Redesigning a minibinder against holo-[acyl-carrier-protein] synthase

The starting design is a 94-residue minibinder that lays three helices against bacterial holo-[acyl-carrier-protein] synthase. Every structure and binding outcome described here is computed, not measured.

Target sequence: MVGVDLVEVGRIRDVASRFGDRFLKRVFTRRELEYCTGRRDPYPHLAARWAAKEAFVKALGAGFGRGIKWKDVELLPGGDRPYLVLSGRASELLGEGRAEVSISHTDSYAVAVVVIFPR

Starting design: GDDDDDDDLAKADAEFDAAQDEFAALPPDGDDSEEDLKAIEAFMKAMDKYIGPLLLKIKKKLKKQIKEKGDKSPANKKMAKHVEIAYNIWKKQQ

Predicted complex (target, then binder):
């Protein structure tokens, strides 16, 4: 099961600038916001997290499409690479499976690929 | 063809702008409101509706930038590779 997403960094910047915490705190976890705002330019990192959340939901085949909350899918910095932390409905739907993520970003784009390995 | 993809992306831009305006019209609140979450979901759906045409456009743009600039940006080269992989995955799923 595989999901992909591509996000223009400028779109995330525009929404974040226009709506501030009303957007940011509803989509991103505290840990995600702390990491991203700690970067010199937070917007490529925020876009990458948005893309990872979307790619995960797509990899589930939109299992429900609509019980998973944005904060249930968390992309955290790892040692060598970022990794997903799943909670709530996302964790329930994943079950015994594992989700792997690959991201790339530039100043302009973020792309994510999520592969779900069933048990 | 390619002109149809540009029309689709123009529609996506218009839908994204409309979704933003709808979100802006909602009264602000300090809690996790279901209306705000639904409006943010509408942003997401508007952005995703045309991901195929967007992937193709960006794939072509990055190929052109890399070819004209050579291999001056490792980040752009890595992005082009990921975008190509993502586009091929999306296309197989259609």
């Amino acid at each position: 099961m595989v999901g992909v997403d591509l996000v223009e960094v400028g779109r995330i910047r525009d929404v974040a600038s226009r709506f501030g915490d009303r957007f940011l705190k509803r989509v991103f976890t505290r840990r995600e916001l702390e990491y991203c705002t700690g970067r010199r330019d937070p917007y490529p990192h925020l876009a990458a997290r948005w893309a990872a959340k979307e790619a995960f939901v797509k990899a589930l085949g939109a299992g429900f499409g609509r019980g998973i909350k944005w904060k249930d899918v968390e992309l955290l910095p790892g040692g060598d690479r970022p990794y997903l932390v799943l909670s709530g409905r996302a964790s329930e739907l994943l079950g015994e499976g594992r989700a792997e993520v690959s991201i790339s970003h530039t100043d302009s784009y973020a792309v994510a690929v999520v592969v779900i390995f069933p048990r | 063809g390619d002109d149809d993809d540009d029309d689709d992306l123009a529609k996506a831009d218009a839908e994204f702008d409309a979704a933003q305006d709808e979100f802006a019209a909602l009264p602000p609140d300090g809690d996790d409101s279901e209306e705000d979450l639904k409006a943010i979901e509408a942003f997401m759906k508007a952005m995703d509706k045309y991901i195929g045409p967007l992937l193709l456009k960006i794939k072509k743009k990055l190929k052109k930038q890399i070819k004209e600039k050579g291999d001056k940006s490792p980040a752009n080269k890595k992005m082009a590779k990921h975008v190509e992989i993502a586009y091929n995955i999306w296309k197989k799923q259609q």

The binder's first helix and the following loop run along the target's Arg11, Val15, Arg18, Phe19, Arg22 and Arg26. The second helix crosses from target Trp50 and Trp70 to the strand carrying target Asp5 and Leu6. The third covers strands that include target Val4, Ser104 and Val111. Below, residues belong to the binder unless marked as the target's.

The first candidate changes Ile51 to Gln, in the second helix, where isoleucine rests against target Asp5. In the prediction, this helps binding, and it is kept. Glutamine stays against target Asp5 and adds hydrogen bonds to it and to the backbone of target Leu6. An amide probably suits this spot because it can satisfy polar groups that a hydrocarbon only covers.

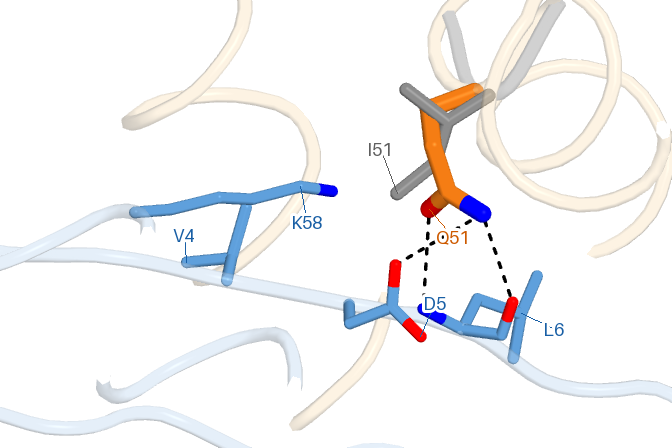
Ile51 to Gln, with the old side chain gray, the new one orange, and target Val4, Asp5, Leu6 and Lys58 blue. Only one of the repeated predictions is pictured each time, with dashes for its possible hydrogen bonds; the discussion ignores those that don't recur across predictions.

Met79 to Gln alters a third-helix residue that lies across target Ser104 through Thr106 and Tyr109 through Val111. The modelled variant binds less favorably than the best design so far. Glutamine hydrogen-bonds to target Thr106 and the backbone of target Tyr109 but leaves target Ser104 and Val111. The new bonds apparently cannot repay the lost packing.

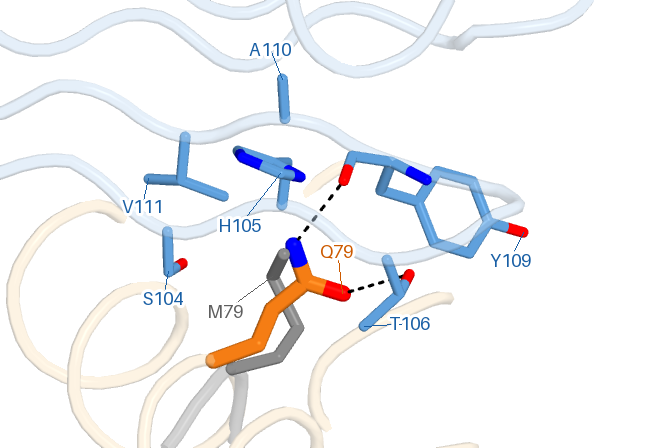
Met79 to Gln, beside target Ser104, Thr106, Tyr109 and Val111.

The next candidate combines Ala24 to Ile, Lys61 to Tyr and Trp90 to Ile. The old residues respectively touch target Phe19, hydrogen-bond to target Tyr109 and graze target Val4. The set is expected to weaken binding. Ile24 reaches more of the target, Tyr61 trades the hydrogen bond for packing, and Ile90 has no lasting contact. Losses along the first helix and loop may outweigh the gains.

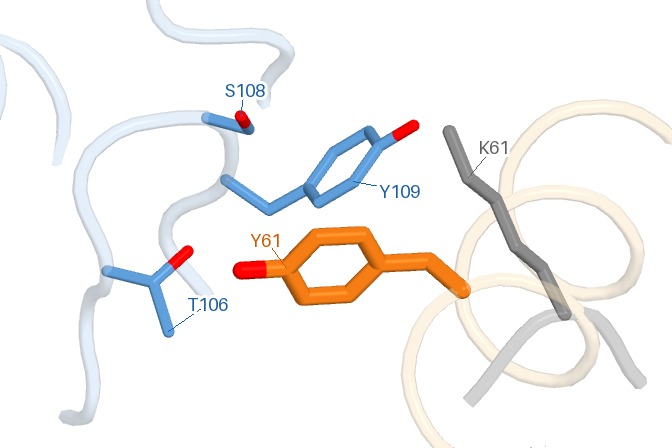
Lys61 to Tyr, beside target Thr106, Ser108 and Tyr109.

Ser33 to Trp enlarges a loop residue that only brushes target Arg26. The replacement hurts predicted binding. Tryptophan settles against that arginine, but the backbone hydrogen bond from Asp31 to it disappears, suggesting that the bulky ring disturbs the loop.

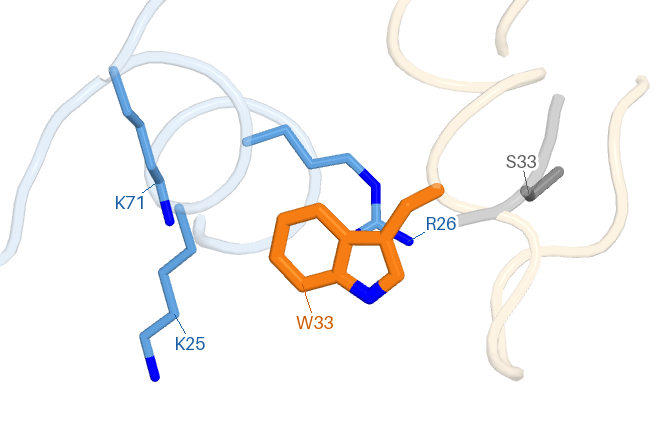
Ser33 to Trp, near target Lys25, Arg26 and Lys71.

Phe16 to Leu, Asp31 to Asn, Asp32 to Ala and Ile89 to Thr come together. Phe16 covers target Arg11 and Val15, both aspartates lie by target Arg26, and Ile89 meets target Val2 and Val4. This variant is predicted to bind far less favorably. Thr89 keeps its partners, but Leu16 scarcely reaches the target, the Asp13 salt bridge breaks and the binder shifts. A loosened first helix and loop may be responsible.

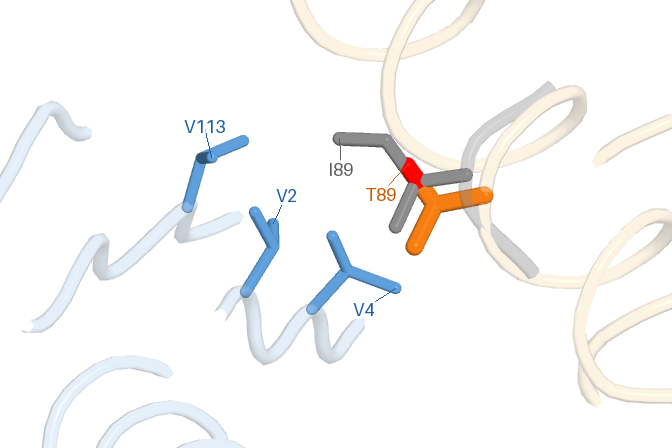
Ile89 to Thr, with target Val2, Val4 and Val113.

Another candidate makes Ala24 to Phe, Asp31 to Ala, Asp32 to Val and Met47 to Trp. Ala24 touches target Phe19, the aspartates border target Arg26, and Met47 meets target Arg11, Ile12 and Trp50. Much weaker binding is predicted. Phe24 gathers many contacts and Trp47 hydrogen-bonds to target Asp5, but both loop positions let go and the binder moves. The added rings may not fit the original arrangement.

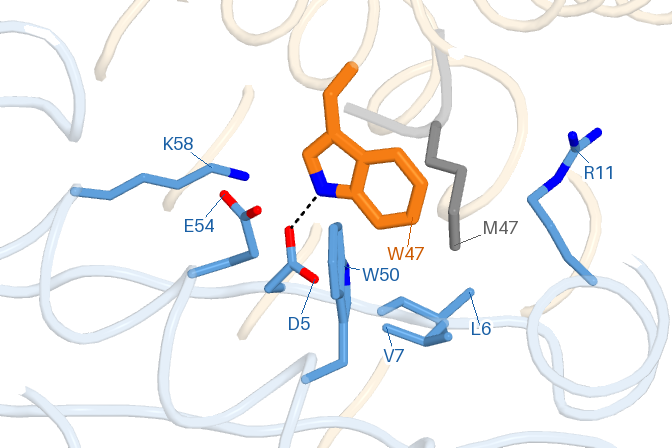
Met47 to Trp, with target Asp5, Val7, Arg11 and Trp50.

Next come Asp13 to Glu, Asp21 to Lys and Met44 to Leu. The aspartates form salt bridges with target Arg11 and Arg18, while Met44 sits among target Trp50, Glu54, Phe64 and Trp70. Together they hurt computed binding badly. Both bridges vanish, although Asp17 picks up target Arg11, and Leu44 loses target Trp50. Poorer charge matching along this arginine-rich surface is a plausible cause.

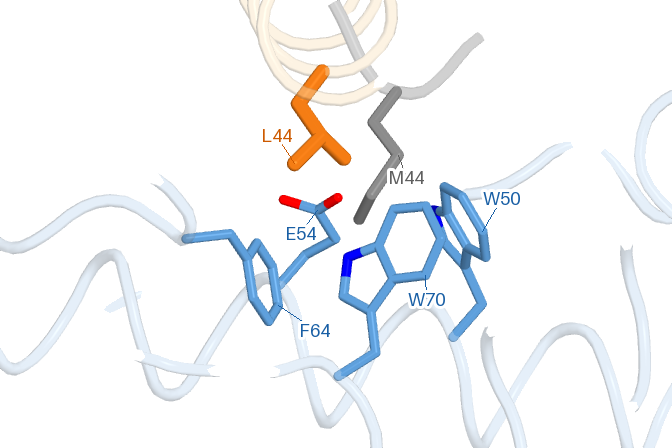
Met44 to Leu, among target Trp50, Glu54, Phe64 and Trp70.

Phe43 to Met replaces a second-helix ring that touches target Val15 and target Phe23. The variant is predicted to bind more favorably and becomes the best design so far. Methionine retains only target Val15, while Ile40 gains target Val27 and Trp50. A flexible chain may let the helix settle, but those Ile40 contacts also appear in poorer candidates, so they are not a full explanation.

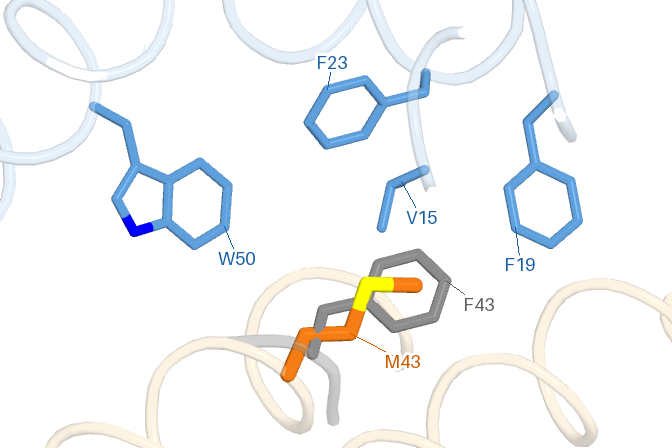
Phe43 to Met, with target Val15, Phe19, Phe23 and Trp50.

Met47 to Tyr changes a residue that now leans only on target Arg11. The expectation is that binding stays about the same, so methionine remains. Tyrosine adds a hydrogen bond to that arginine, perhaps offset by packing lost at Ile40 and Met44.

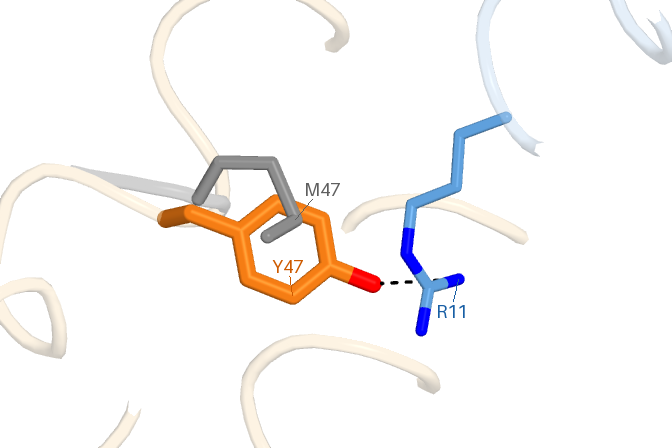
Met47 to Tyr, beside target Arg11.

Gln20 to Gly, Leu26 to Tyr and Met47 to Asp follow. Gln20 touches target Val15 and Phe19, Leu26 has a backbone hydrogen bond to target Arg22, and Met47 meets target Arg11. The combination hurts predicted binding. Asp47 pairs with target Arg11 but lies near the acidic target Glu8. Gly20 loses contact, Tyr26 loses the hydrogen bond, and the binder shifts. One new salt bridge seems a poor exchange, especially as Asp13 loses its own.

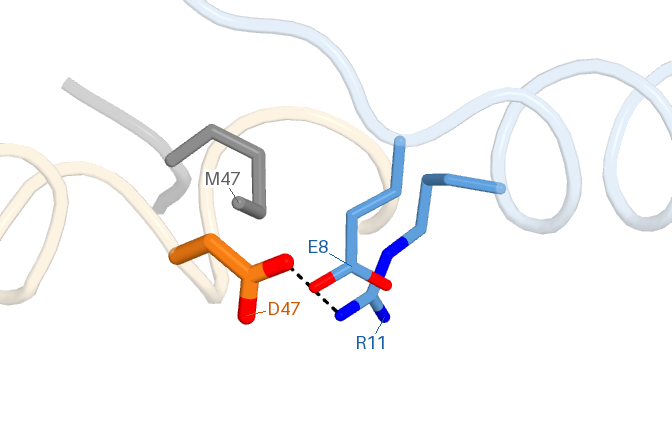
Met47 to Asp, with target Glu8 and Arg11.

Ala86 to Glu alters a small third-helix residue facing target Val4. The variant is computed to bind far less favorably than the best design so far. Glutamate still touches that valine, but Met79 and His82 lose their hydrogen bonds to target Ser104 and Ser102. A larger, charged group on this nonpolar surface probably unsettles the helix.

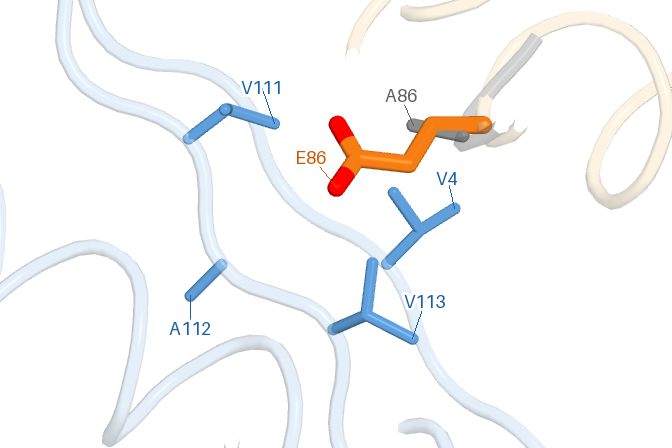
Ala86 to Glu, facing target Val4, Val111 and Val113.

The next candidate carries Pro27 to Val, Leu37 to Glu, Asp48 to Glu and Gln51 to Arg. The old residues engage target Arg22, Arg26, Lys58 and Asp5, respectively. Binding is expected to weaken. Val27 and Glu37 largely lose contact, while Glu48 keeps the same partners. Arg51 forms a salt bridge with target Asp5 but approaches target Lys58, so repulsion may offset the attraction.

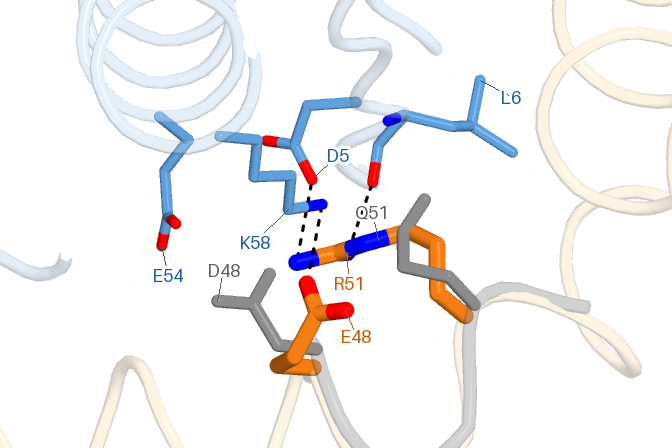
Gln51 to Arg and Asp48 to Glu, with target Asp5, Leu6, Glu54 and Lys58.

Pro28 to Glu, Met47 to Leu and Met79 to Leu are tried together. Pro28 grazes target Arg22, Met47 touches target Arg11, and Met79 spans the strands bearing target Ser104 and Val111. The set helps computed binding, and all three carry forward. Glu28 now lies against target Arg22, Leu47 keeps its partner, and Leu79 retains target Ser104, Thr106, Tyr109 and Val111. An acid near arginine, with nonpolar packing preserved, could explain the gain, though no replacement is tested alone.

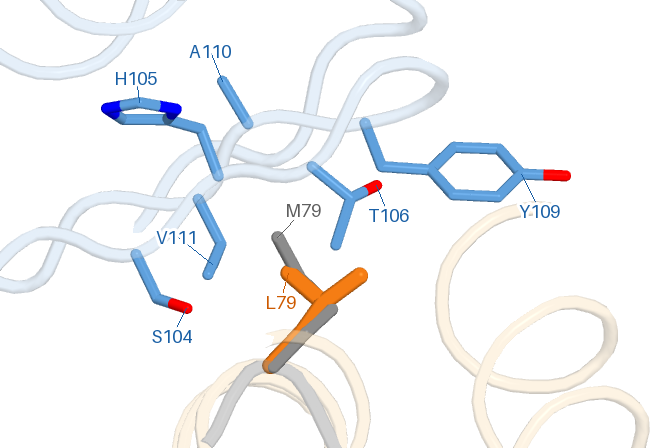
Met79 to Leu, beside target Ser104, Thr106, Tyr109 and Val111.

Asp13 to Ala removes an acid that pairs with target Arg11 and sits close to target Glu8. The modelled variant binds about as favorably as the best design so far and is not adopted. Alanine hardly reaches the arginine. Losing an attraction and a repulsion together may leave little net change.

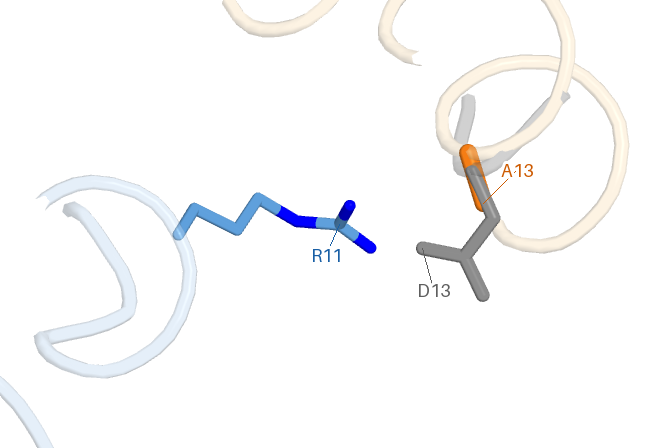
Asp13 to Ala, beside target Arg11.

His82 to Lys changes a residue that hydrogen-bonds to target Ser102 and touches target Ile103, Ser104 and Val111. Predicted binding is essentially unchanged, and histidine stays. Lysine preserves these contacts and adds target Val113, so either side chain seems able to do the job.

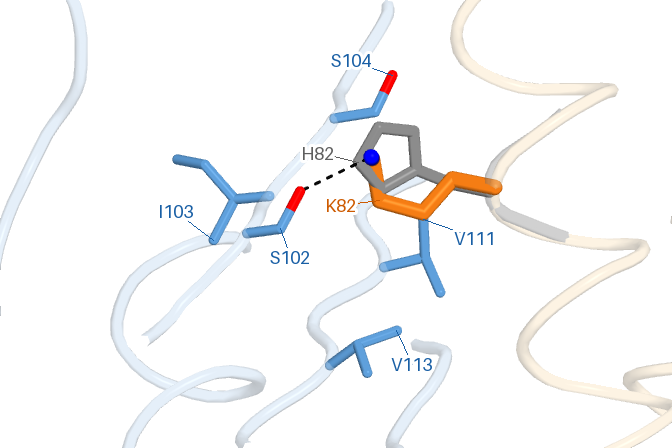
His82 to Lys, with target Ser102, Ser104, Val111 and Val113.

Ile40 to Phe, Gln51 to Asp and Lys78 to Leu come next. Ile40 nestles among target Phe23, Arg26, Val27, Trp50 and Trp70, Gln51 bonds to target Asp5 and Leu6, and Lys78 touches target Ser104. The combination greatly hurts predicted binding. Leu78 keeps its contact, but Phe40 loses target Trp50, Asp51 disengages, and loop hydrogen bonds disappear. Repulsion from target Asp5 and crowding by the new ring may both contribute.

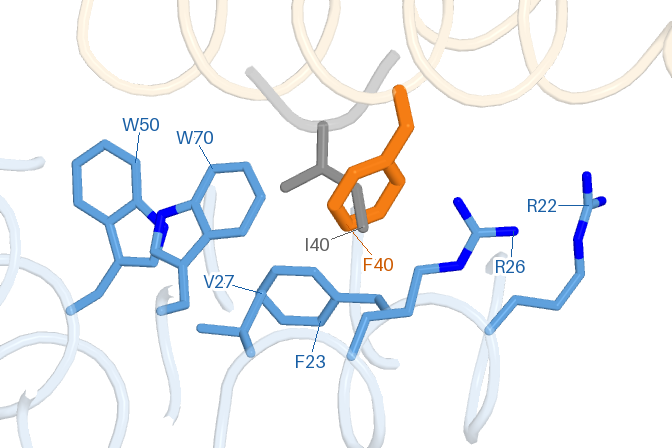
Ile40 to Phe, among target Phe23, Arg26, Val27, Trp50 and Trp70.

Another candidate joins Gln20 to Val, Asp31 to Glu, Met44 to Ala and Ile58 to Val. Gln20 meets target Val15 and Phe19, Asp31 now just brushes target Arg26, Met44 touches target Trp50, Glu54 and Trp70, and Ile58 touches target Leu6 and Tyr109. This variant is predicted to bind more favorably, and all four are kept. Val20 retains target Phe19, Ala44 retains both tryptophans, and the other two keep their partners. The binder's Phe23 gains a backbone hydrogen bond to target Arg22, while Asp21 and Lys61 lose polar contacts. Smaller side chains may allow closer seating, but the contacts do not settle the cause.

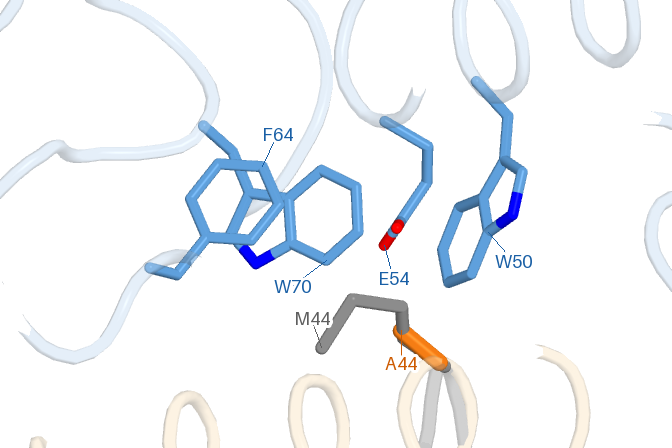
Met44 to Ala, among target Trp50, Glu54, Phe64 and Trp70.

Glu28 to Asp, Ala44 to Val and Ala86 to Leu alter residues that respectively form a salt bridge with target Arg22, touch target Trp50 and Trp70, and face target Val4. The expectation is weaker binding. The shorter Asp28 loses the salt bridge, while Val44 and Leu86 both touch more of the target. The lost charge pair, or extra bulk at the alanine sites, may be the cost.

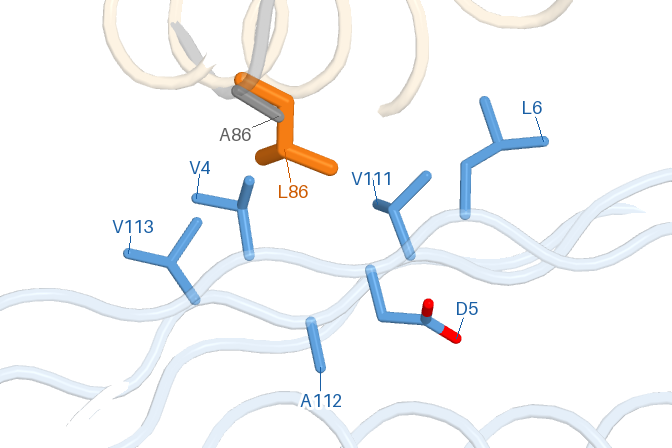
Ala86 to Leu, with target Val4, Asp5, Val111 and Val113.

Ala24 to Glu, Glu41 to Pro, Leu54 to Val and Lys78 to Leu are combined. Ala24 touches target Phe19, Glu41 target Phe64, Leu54 target Leu6 and Glu8, and Lys78 target Ser104. Computed binding suffers greatly. Glu24 gains a salt bridge with target Arg18, and Pro41 and Leu78 keep their partners, but Val54 scarcely reaches target Leu6. That lost packing may matter, as may proline's tendency to disrupt a helix.

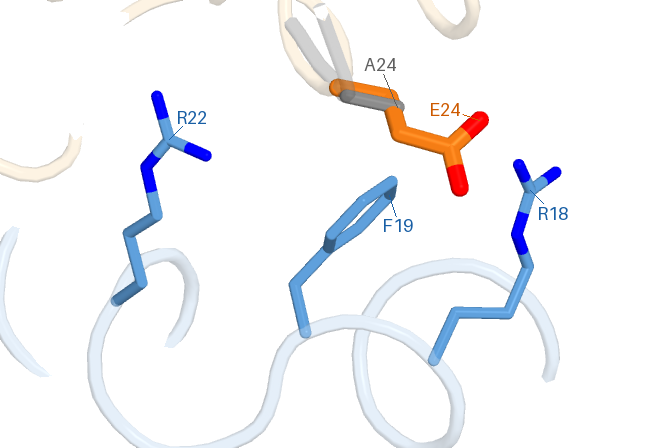
Ala24 to Glu, with target Arg18, Phe19 and Arg22.

The best design overall carries Gln20 to Val, Pro28 to Glu, Asp31 to Glu, Phe43 to Met, Met44 to Ala, Met47 to Leu, Ile51 to Gln, Ile58 to Val and Met79 to Leu. It is predicted to bind far more favorably than the starting design, and its interface is modelled with confidence.

Final design: GDDDDDDDLAKADAEFDAAVDEFAALPEDGEDSEEDLKAIEAMAKALDKYQGPLLLKVKKKLKKQIKEKGDKSPANKKLAKHVEIAYNIWKKQQ

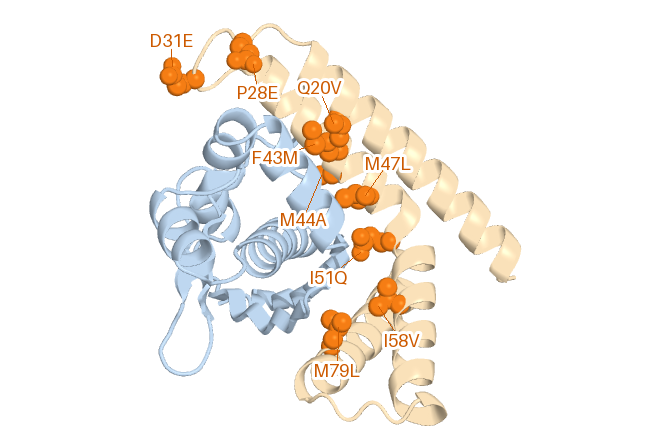
The whole final complex, with the target pale blue, the binder pale orange and the side chains that differ from the start as orange spheres.

Along the target's strands, the predictions favor a neutral hydrogen-bonding side chain at binder position 51, facing target Asp5 and Leu6, a nonpolar one at 79, and small alanine at 86. Histidine and lysine serve about equally at 82, while Leu54, Leu55, Val58 and Ile89 supply the surrounding packing.

Along the target's helices, they favor methionine over phenylalanine at binder position 43. Phe16, Val20, Phe23 and Ala24 of the binder cover the patch around target Val15 and Phe19, Ile40 and Ala44 meet the target's tryptophans, Leu47 rests on target Arg11, and Glu28 and Asp36 pair with target arginines. Compact nonpolar residues and well-placed acids appear to suit this side, though that evidence comes mostly from grouped replacements.

The predictions disfavor glutamine at binder position 79, tryptophan at 33 and especially glutamate at 86. Less directly, they argue against either charge at 51, larger residues at 24 or 40, and proline in the second helix. An added contact seems to be worth little when it disturbs those already holding the binder in place.